Shaping a minibinder against bacterial nitrogenase

The target is a bacterial nitrogenase sequence, possibly just one domain of the protein, and the binder is an 80-residue minibinder. Every structure and binding effect described here is predicted by computation, not measured.

Target: MCFFVAVFAANNIARGVLKYAHSGGVRLGGLICNSRKVDREVELIETLAKRLNTQMIHFVPRDNIVQHAELRRMTVNEYAPDSNQAKEYATLAEKIINNKNLAIPTPLEMDELEALLVEFGILDDDTKHADIIGKKAEEVPAT

Starting binder: SFAEAAERLARDLGFVPPELAPRRPDRRAVVLPDGLLAGSERRIVFIIQPDDGSLSVSPERAARALDELISDPAVLRRRQ

This is the structural model for those sequences.
Amino acid sequence: MCFFVAVFAANNIARGVLKYAHSGGVRLGGLICNSRKVDREVELIETLAKRLNTQMIHFVPRDNIVQHAELRRMTVNEYAPDSNQAKEYATLAEKIINNKNLAIPTPLEMDELEALLVEFGILDDDTKHADIIGKKAEEVPAT
Amino acid sequence: SFAEAAERLARDLGFVPPELAPRRPDRRAVVLPDGLLAGSERRIVFIIQPDDGSLSVSPERAARALDELISDPAVLRRRQ
């Protein structure tokens, strides 16, 4: 899945948090990278977090155990409570509960958001077939 | 109040509480009653919390909510 949708949505959520920050005491506690084993995914989310005046609080690695649990209509904690994935969720829960780094976010303007996406090559990836990108992306794109 | 503002934010963004709907596509947020856990676009998860740092949710409940939010929702791609 293209990061474009995720980054745009993150910025909209930041706008929403800002809308209620003063009247409702709503804060952004952080962003979490849910890995899809994509190049530079951690760098992108750390950069976005800084721009939004927040933190990247946790990285959740990719694990196929999640798919196995979903085939059984179970959470990972129900299906495999001793798995590394279950431990990741427990670690993250403790971080959130103990988190004191709470921010009023600074949403990006559309131009800034697009510039970020161009910097990480996200907008340019829409013009290439995934199979071709996998085999030919070693060279600098001509665009 | 935080609970009231979190509920309005969830509605503005099209989020649903985890108790009212099973797993959603990762373009949706999940709201916890005593602390807001943001949703995701599968790769970015957002945490939204009260300004005083108070959360009454247990670590176990938070871990289950995160499990449901972060796990692949493709099987539960049902509706909004």

The starting binder lays a strand, roughly Arg43 to Gln49, alongside the target's strand from Arg27 to Asn34, joining the two through backbone hydrogen bonds. Its helices lie on either side. The first rests on the target helix bearing Ile13, Val17 and Tyr20, and the second covers the target's Tyr89, Ala93 and Ile96. Each candidate below makes swaps in the binder and is compared with the best design so far.

What happens to affinity with glutamine in place of Arg8 and arginine in place of Glu68?

Prediction: Affinity holds about steady, and the starting design stays. In the first helix, Gln8 lies against the target's Tyr20 as arginine did, suggesting that this contact needs no positive charge. Position 68, in the second helix, only grazes the target's Thr75 with either charge.

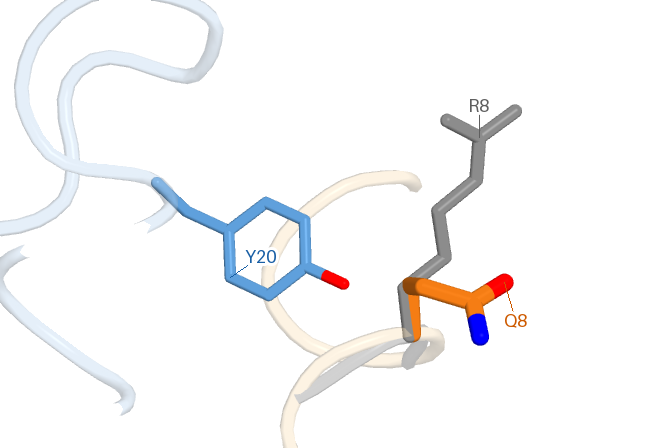
Glutamine in place of Arg8 beside the target's Tyr20, with the old side chain gray, the new one orange and target residues blue. Dashes in these pictures mark polar contacts in a single prediction; only those that persist from model to model count as bonds in the text.

What are leucine in place of Ala62 and histidine in place of Asp67 likely to do to binding?

Prediction: Likely little, so neither is kept. Both sit in the second helix. Leu62 reaches beyond the target's Ala93 to Ile96 and Ile97. His67 keeps a hydrogen bond to the target's Asn77 and meets Gln85 and Ala86, but gives up aspartate's bonds to the backbone of Val76 and Asn77. Gains and losses may cancel.

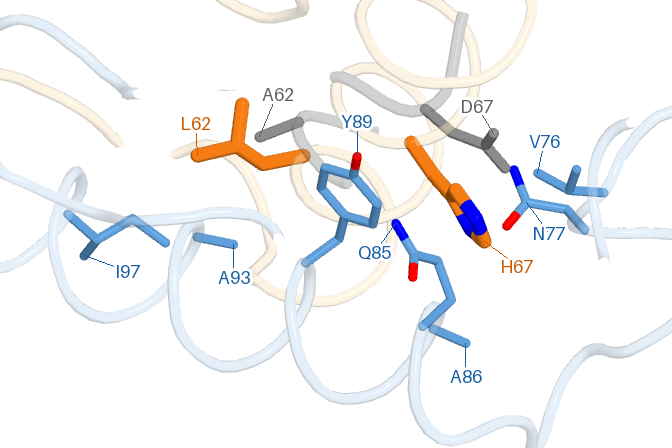
Leucine in place of Ala62 and histidine in place of Asp67, with the target's Val76, Asn77, Tyr89, Ala93 and Ile97.

Imagine glutamine in place of Asp51 and asparagine in place of Ala74. How would affinity compare?

Prediction: Roughly unchanged, and the starting design remains. In the loop after the pairing strand, Gln51 trades a salt bridge with the target's Arg27 for a hydrogen bond and keeps the backbone bond to Gly25. A neutral polar partner seems sufficient. Loop position 74 has no lasting target contact either way.

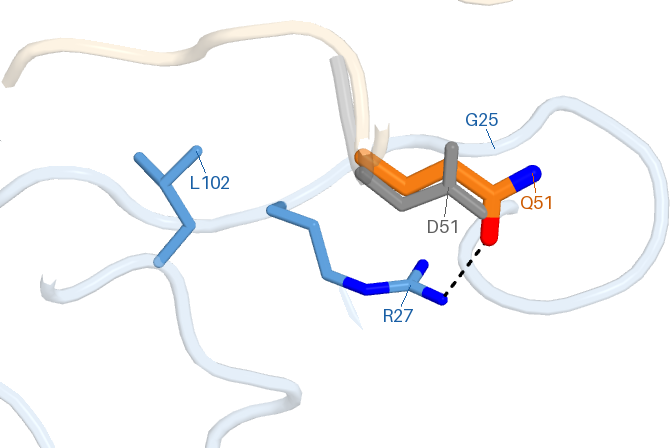
Glutamine in place of Asp51, with the target's Gly25, Arg27 and Leu102.

Is the binder improved by glutamate in place of Ala5 and proline in place of Glu68?

Prediction: It appears so, and this becomes the best design so far, with both swaps carried forward. In the first helix, Glu5 keeps alanine's contact with the target's Gly24 but loses Tyr20. Pro68 no longer brushes the target's Thr75. Elsewhere, the binder's Leu55 gains the target's Ile97, while its Leu66 leaves Ala93. These contacts do not explain the gain, and neither swap can be credited alone.

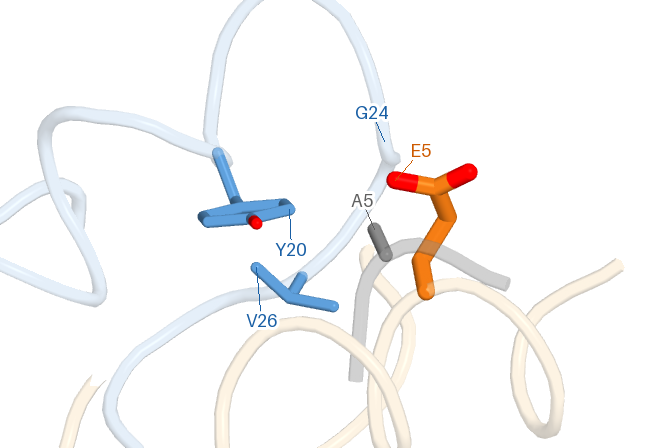
Glutamate in place of Ala5, with the target's Tyr20, Gly24 and Val26.

Do serine in place of Leu9 and threonine in place of Arg42 favor or disfavor binding?

Prediction: They disfavor it and are dropped. Leu9, in the first helix, covers the target's Gly16, Val17 and Tyr20, whereas small, polar serine makes no steady contact. Just before the pairing strand, Thr42 forms a backbone hydrogen bond to the target's Asn34 but loses arginine's contacts with Val5 and Ala6. Lost nonpolar packing at either site could be responsible.

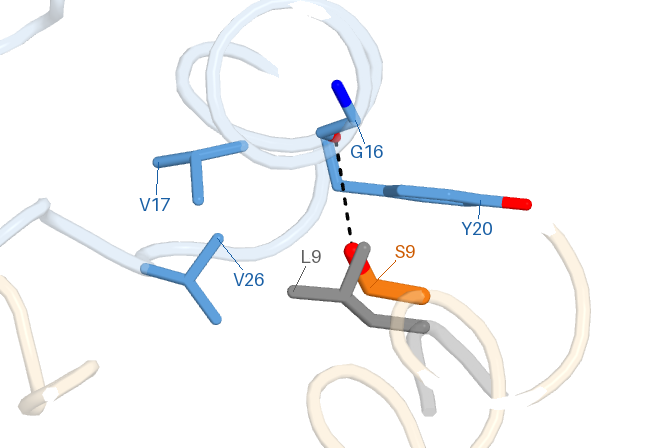
Serine in place of Leu9, with the target's Gly16, Val17, Tyr20 and Val26.

How does affinity respond to arginine in place of Asp12 and glycine in place of Leu13?

Prediction: Affinity falls, so both are discarded. Asp12 forms a salt bridge with the target's Lys19 and a hydrogen bond to Tyr20, while Leu13 lightly touches the same target helix. Neither replacement holds a contact. The binder shifts, and its Phe2, Glu5 and Arg8 lose their target contacts too. Arginine may be repelled by the target's lysine, and glycine may loosen the binder's first helix.

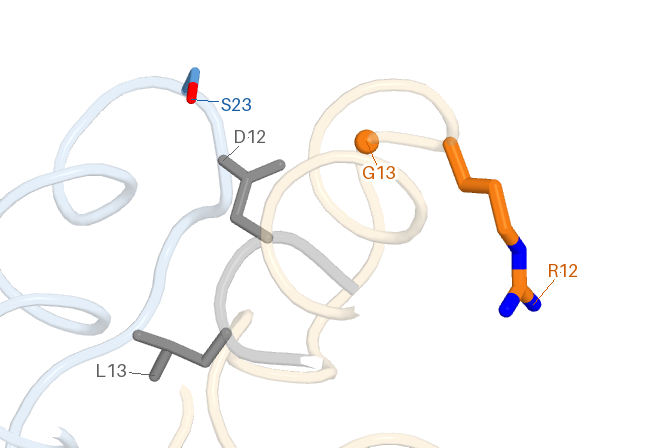
Arginine in place of Asp12 and glycine in place of Leu13, with the target's Ser23 and the old binder laid onto the new pose.

What is the likely effect of glutamine in place of Phe15 and leucine in place of Ala62?

Prediction: They likely diminish binding and are not kept. The loop residue Phe15 rests on the target's Ile13, a nonpolar contact that glutamine loses. Leu62 again reaches the target's Ala93, Ile96 and Ile97. Since leucine was tolerated earlier, suspicion falls on losing the aromatic ring, although that earlier candidate differed in other ways.

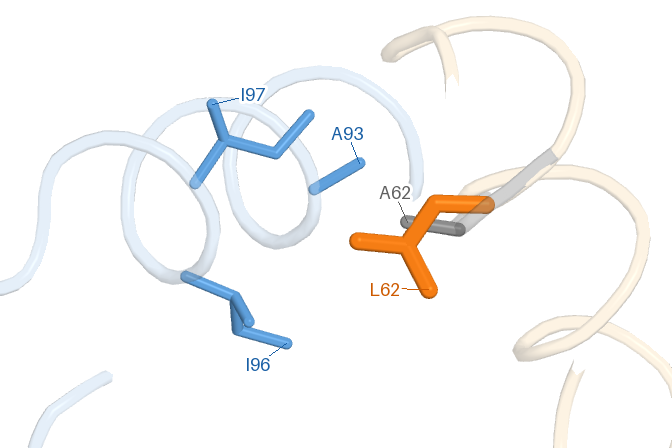
Leucine in place of Ala62, with the target's Ala93, Ile96 and Ile97.

Picture the best design so far with aspartate in place of Glu5 and alanine in place of Ser58. How would it compare?

Prediction: Affinity is comparable, so Glu5 and Ser58 stay. Asp5 keeps the negative charge and touches the target's Tyr20 as well as Gly24. Loop position 58 only skims the target's Ile97 with either small side chain. Both sites seem to accept conservative changes.

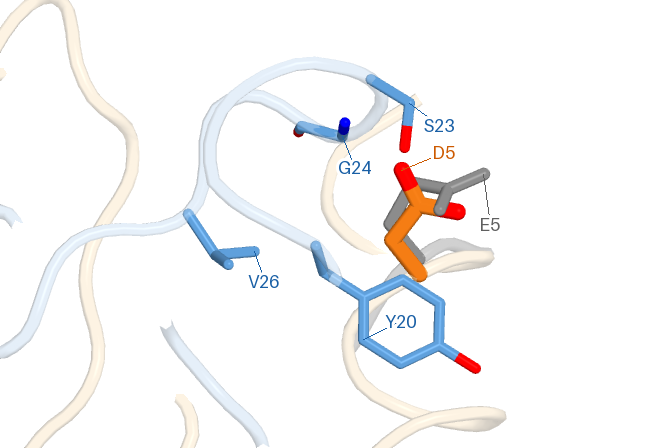
Aspartate in place of Glu5, with the target's Tyr20, Ser23, Gly24 and Val26.

Is the binder improved by alanine in place of Leu9 and tryptophan in place of Arg79?

Prediction: It appears not; binding worsens, and both are set aside. Ala9 still touches the target's Tyr20 but falls short of Gly16 and Val17. Position 79, in the tail, has no steady target contact before or after. Together with the serine result, this suggests that position 9 needs leucine's reach as well as its nonpolar character.

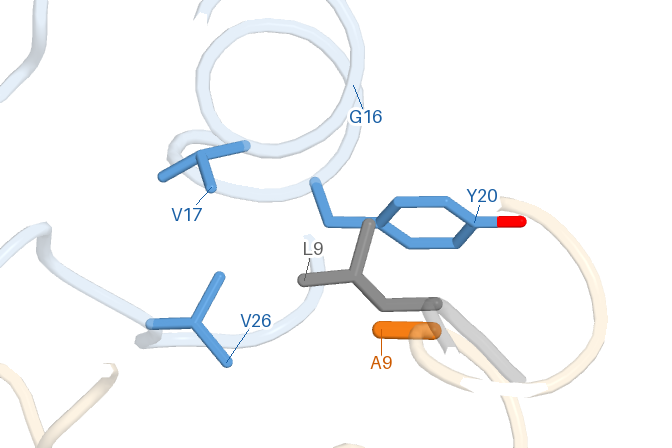
Alanine in place of Leu9, with the target's Gly16, Val17, Tyr20 and Val26.

Do phenylalanine in place of Ile47 and leucine in place of Gln49 favor or disfavor binding?

Prediction: They favor it, and both are carried forward in a new best design so far. Both lie in the pairing strand and preserve its backbone hydrogen bonds. Phe47 keeps isoleucine's contacts with the target's Gly29, Gly30, Ile57 and Ile96, and adds Ile32 and Asn99. Leu49 gives up a hydrogen bond to the target's Asn99 but stays against Leu102. The ring may better fill the space over the glycines, and leucine suits a nonpolar neighbor, but their separate contributions are unknown.

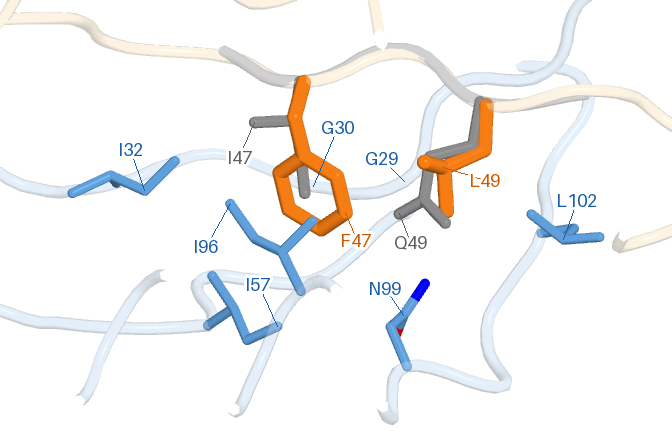
Phenylalanine in place of Ile47 and leucine in place of Gln49, with the target's Gly29, Gly30, Ile32, Ile57, Ile96, Asn99 and Leu102.

What happens to affinity with leucine in place of Ile48 and alanine in place of Ile70?

Prediction: Affinity falls sharply, and neither is kept. In the pairing strand, Leu48 retains the target's Val26 and Leu28 but loses Val17. In the second helix, Ala70 loses isoleucine's packing against the target's Val60 and Tyr89, along with a backbone hydrogen bond to Asn34. The neighboring Ser71 also loses its bond to the target's Tyr89. Both shape and bulk may matter on these nonpolar surfaces.

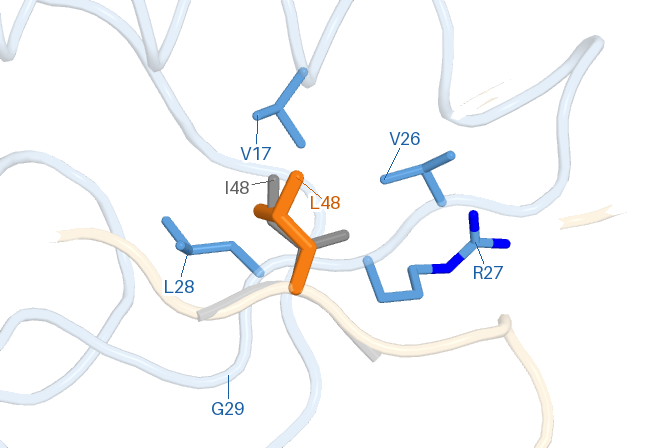
Leucine in place of Ile48, with the target's Val17, Val26, Arg27, Leu28 and Gly29.

What are alanine in place of Arg43 and alanine in place of Pro73 likely to do to binding?

Prediction: Likely diminish it, so both are dropped. At the entrance to the pairing strand, Ala43 keeps the backbone bond with the target's Asn34 and the contact with Phe3, but no longer reaches Arg36. In the tail, Ala73 loses proline's contact with the target's Val66. Reduced packing at either site, or a floppier tail, could explain the decline.

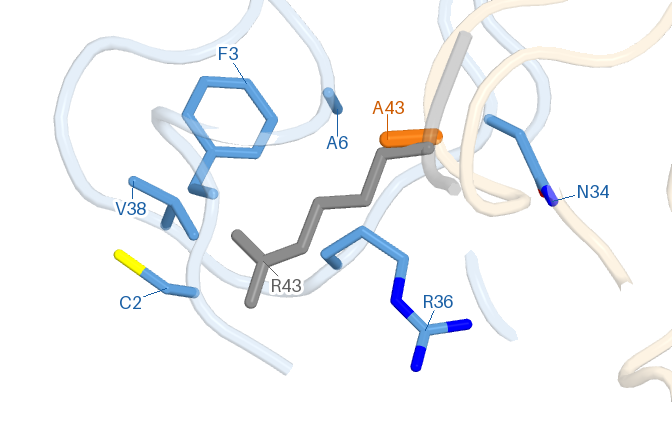
Alanine in place of Arg43, with the target's Phe3, Asn34 and Arg36.

Imagine valine in place of Leu36 and valine in place of Ala63. How would affinity compare?

Prediction: Much lower, and the best design so far stands. Strand position 36 only grazes the target's Ile96 with either residue. Val63 keeps the contact with the target's Tyr89 and adds Ala90. The contacts hardly explain so large a loss. Valine's branching may suit the second helix poorly, or Leu36 may support the binder's own fold.

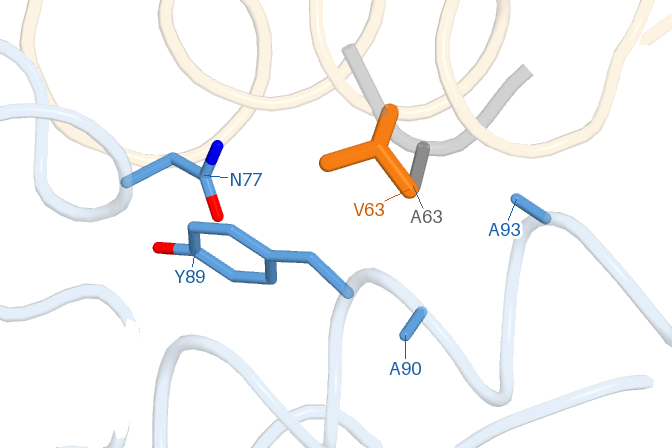
Valine in place of Ala63, with the target's Asn77, Tyr89, Ala90 and Ala93.

Is the binder improved by lysine in place of Arg43 and isoleucine in place of Ser71?

Prediction: It appears not; binding worsens greatly, and both are discarded. Arg43 had rested on the target's Phe3 and Arg36, while Ser71, ending the second helix, touched the target's Val66 and hydrogen-bonded to Tyr89. This candidate cannot be placed reliably, so its contacts are unknown. Isoleucine lacks serine's hydroxyl and may crowd the site, but lysine could also contribute.

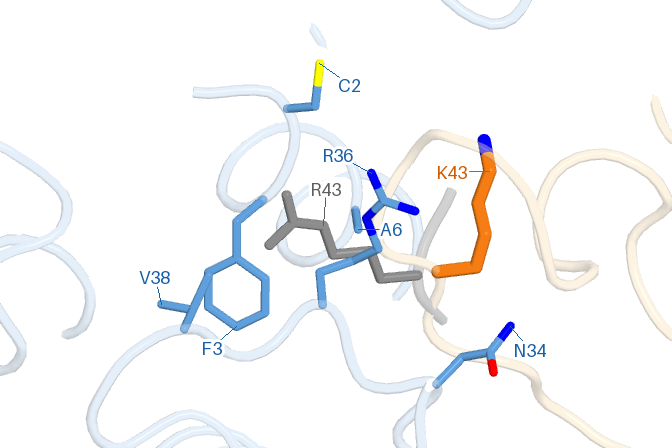
Lysine in place of Arg43, with the target's Phe3, Asn34 and Arg36.

Do threonine in place of Ala62 and tyrosine in place of Arg78 favor or disfavor binding?

Prediction: They strongly disfavor it and are not kept. Ala62 had only brushed the target's Ala93, and Arg78, in the tail, had no steady contact. No dependable binding arrangement emerges, so contacts offer no explanation. The larger leucine could be accommodated at position 62, so any harm from threonine would more plausibly come from its polarity or branching than its size.

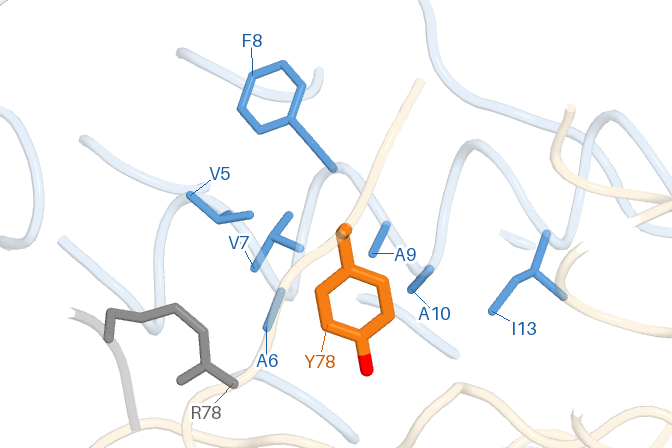
Tyrosine in place of Arg78, with the variant laid onto the earlier design's pose and the target's Val5 to Ala10 and Ile13 drawn.

How does affinity respond to serine in place of Ala6 and tyrosine in place of Asp12?

Prediction: Affinity drops steeply, and neither is kept. In the first helix, Ser6 makes a faint contact with the target's Val26, where alanine had none. Tyr12 lies against the target's Gly16, Lys19 and Tyr20, but forfeits aspartate's salt bridge and hydrogen bond. As with arginine here, losing those polar interactions is a plausible cause, though both candidates carry a second swap.

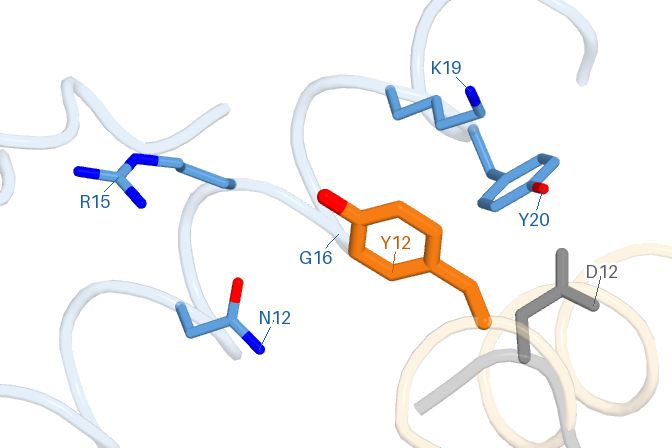
Tyrosine in place of Asp12, with the target's Asn12, Arg15, Gly16, Lys19 and Tyr20.

The best design overall carries glutamate in place of Ala5, phenylalanine in place of Ile47, leucine in place of Gln49 and proline in place of Glu68. It is predicted to bind far better than the starting design, with a confidently modelled interface.

Final binder: SFAEEAERLARDLGFVPPELAPRRPDRRAVVLPDGLLAGSERRIVFFILPDDGSLSVSPERAARALDPLISDPAVLRRRQ

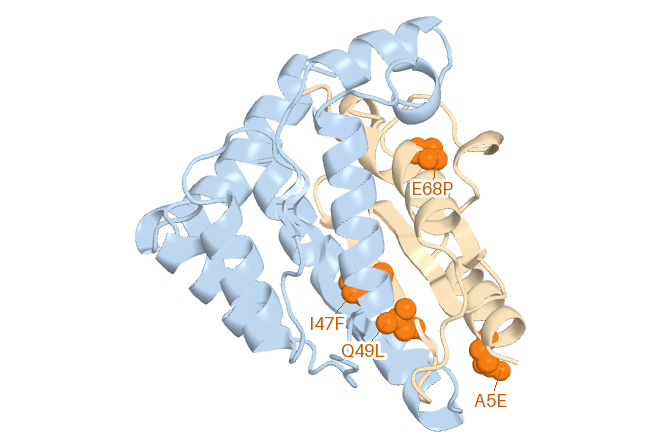
The whole final complex, with the target pale blue, the binder pale orange and side chains that differ from the start as orange spheres.

For this target, the predictions favor a binder strand that pairs with the target's Arg27 to Asn34 and offers well-fitted nonpolar side chains: Phe47 over the glycines, Ile48 toward Val17 and Leu49 against Leu102. Arg43 is best retained at that strand's entrance. Facing the target's Ile13 to Tyr20, they favor the binder's bulky Leu9 and Phe15, with acidic Asp12 to meet the target's Lys19. Around the target's Tyr89, they favor a small Ala63, a large nonpolar Ile70 and a hydrogen-bonding Ser71. Glu5 and Pro68 are favored as a pair for reasons that remain unclear, while binder positions 8, 51 and 58 appear more forgiving.

Because swaps came in pairs, advice on single positions is inferred. The predictions argue against shrinking the nonpolar anchors, removing the acid at position 12, or placing threonine, valine or isoleucine at positions 62, 63 and 71 respectively. Touching more of the target does not by itself improve predicted binding.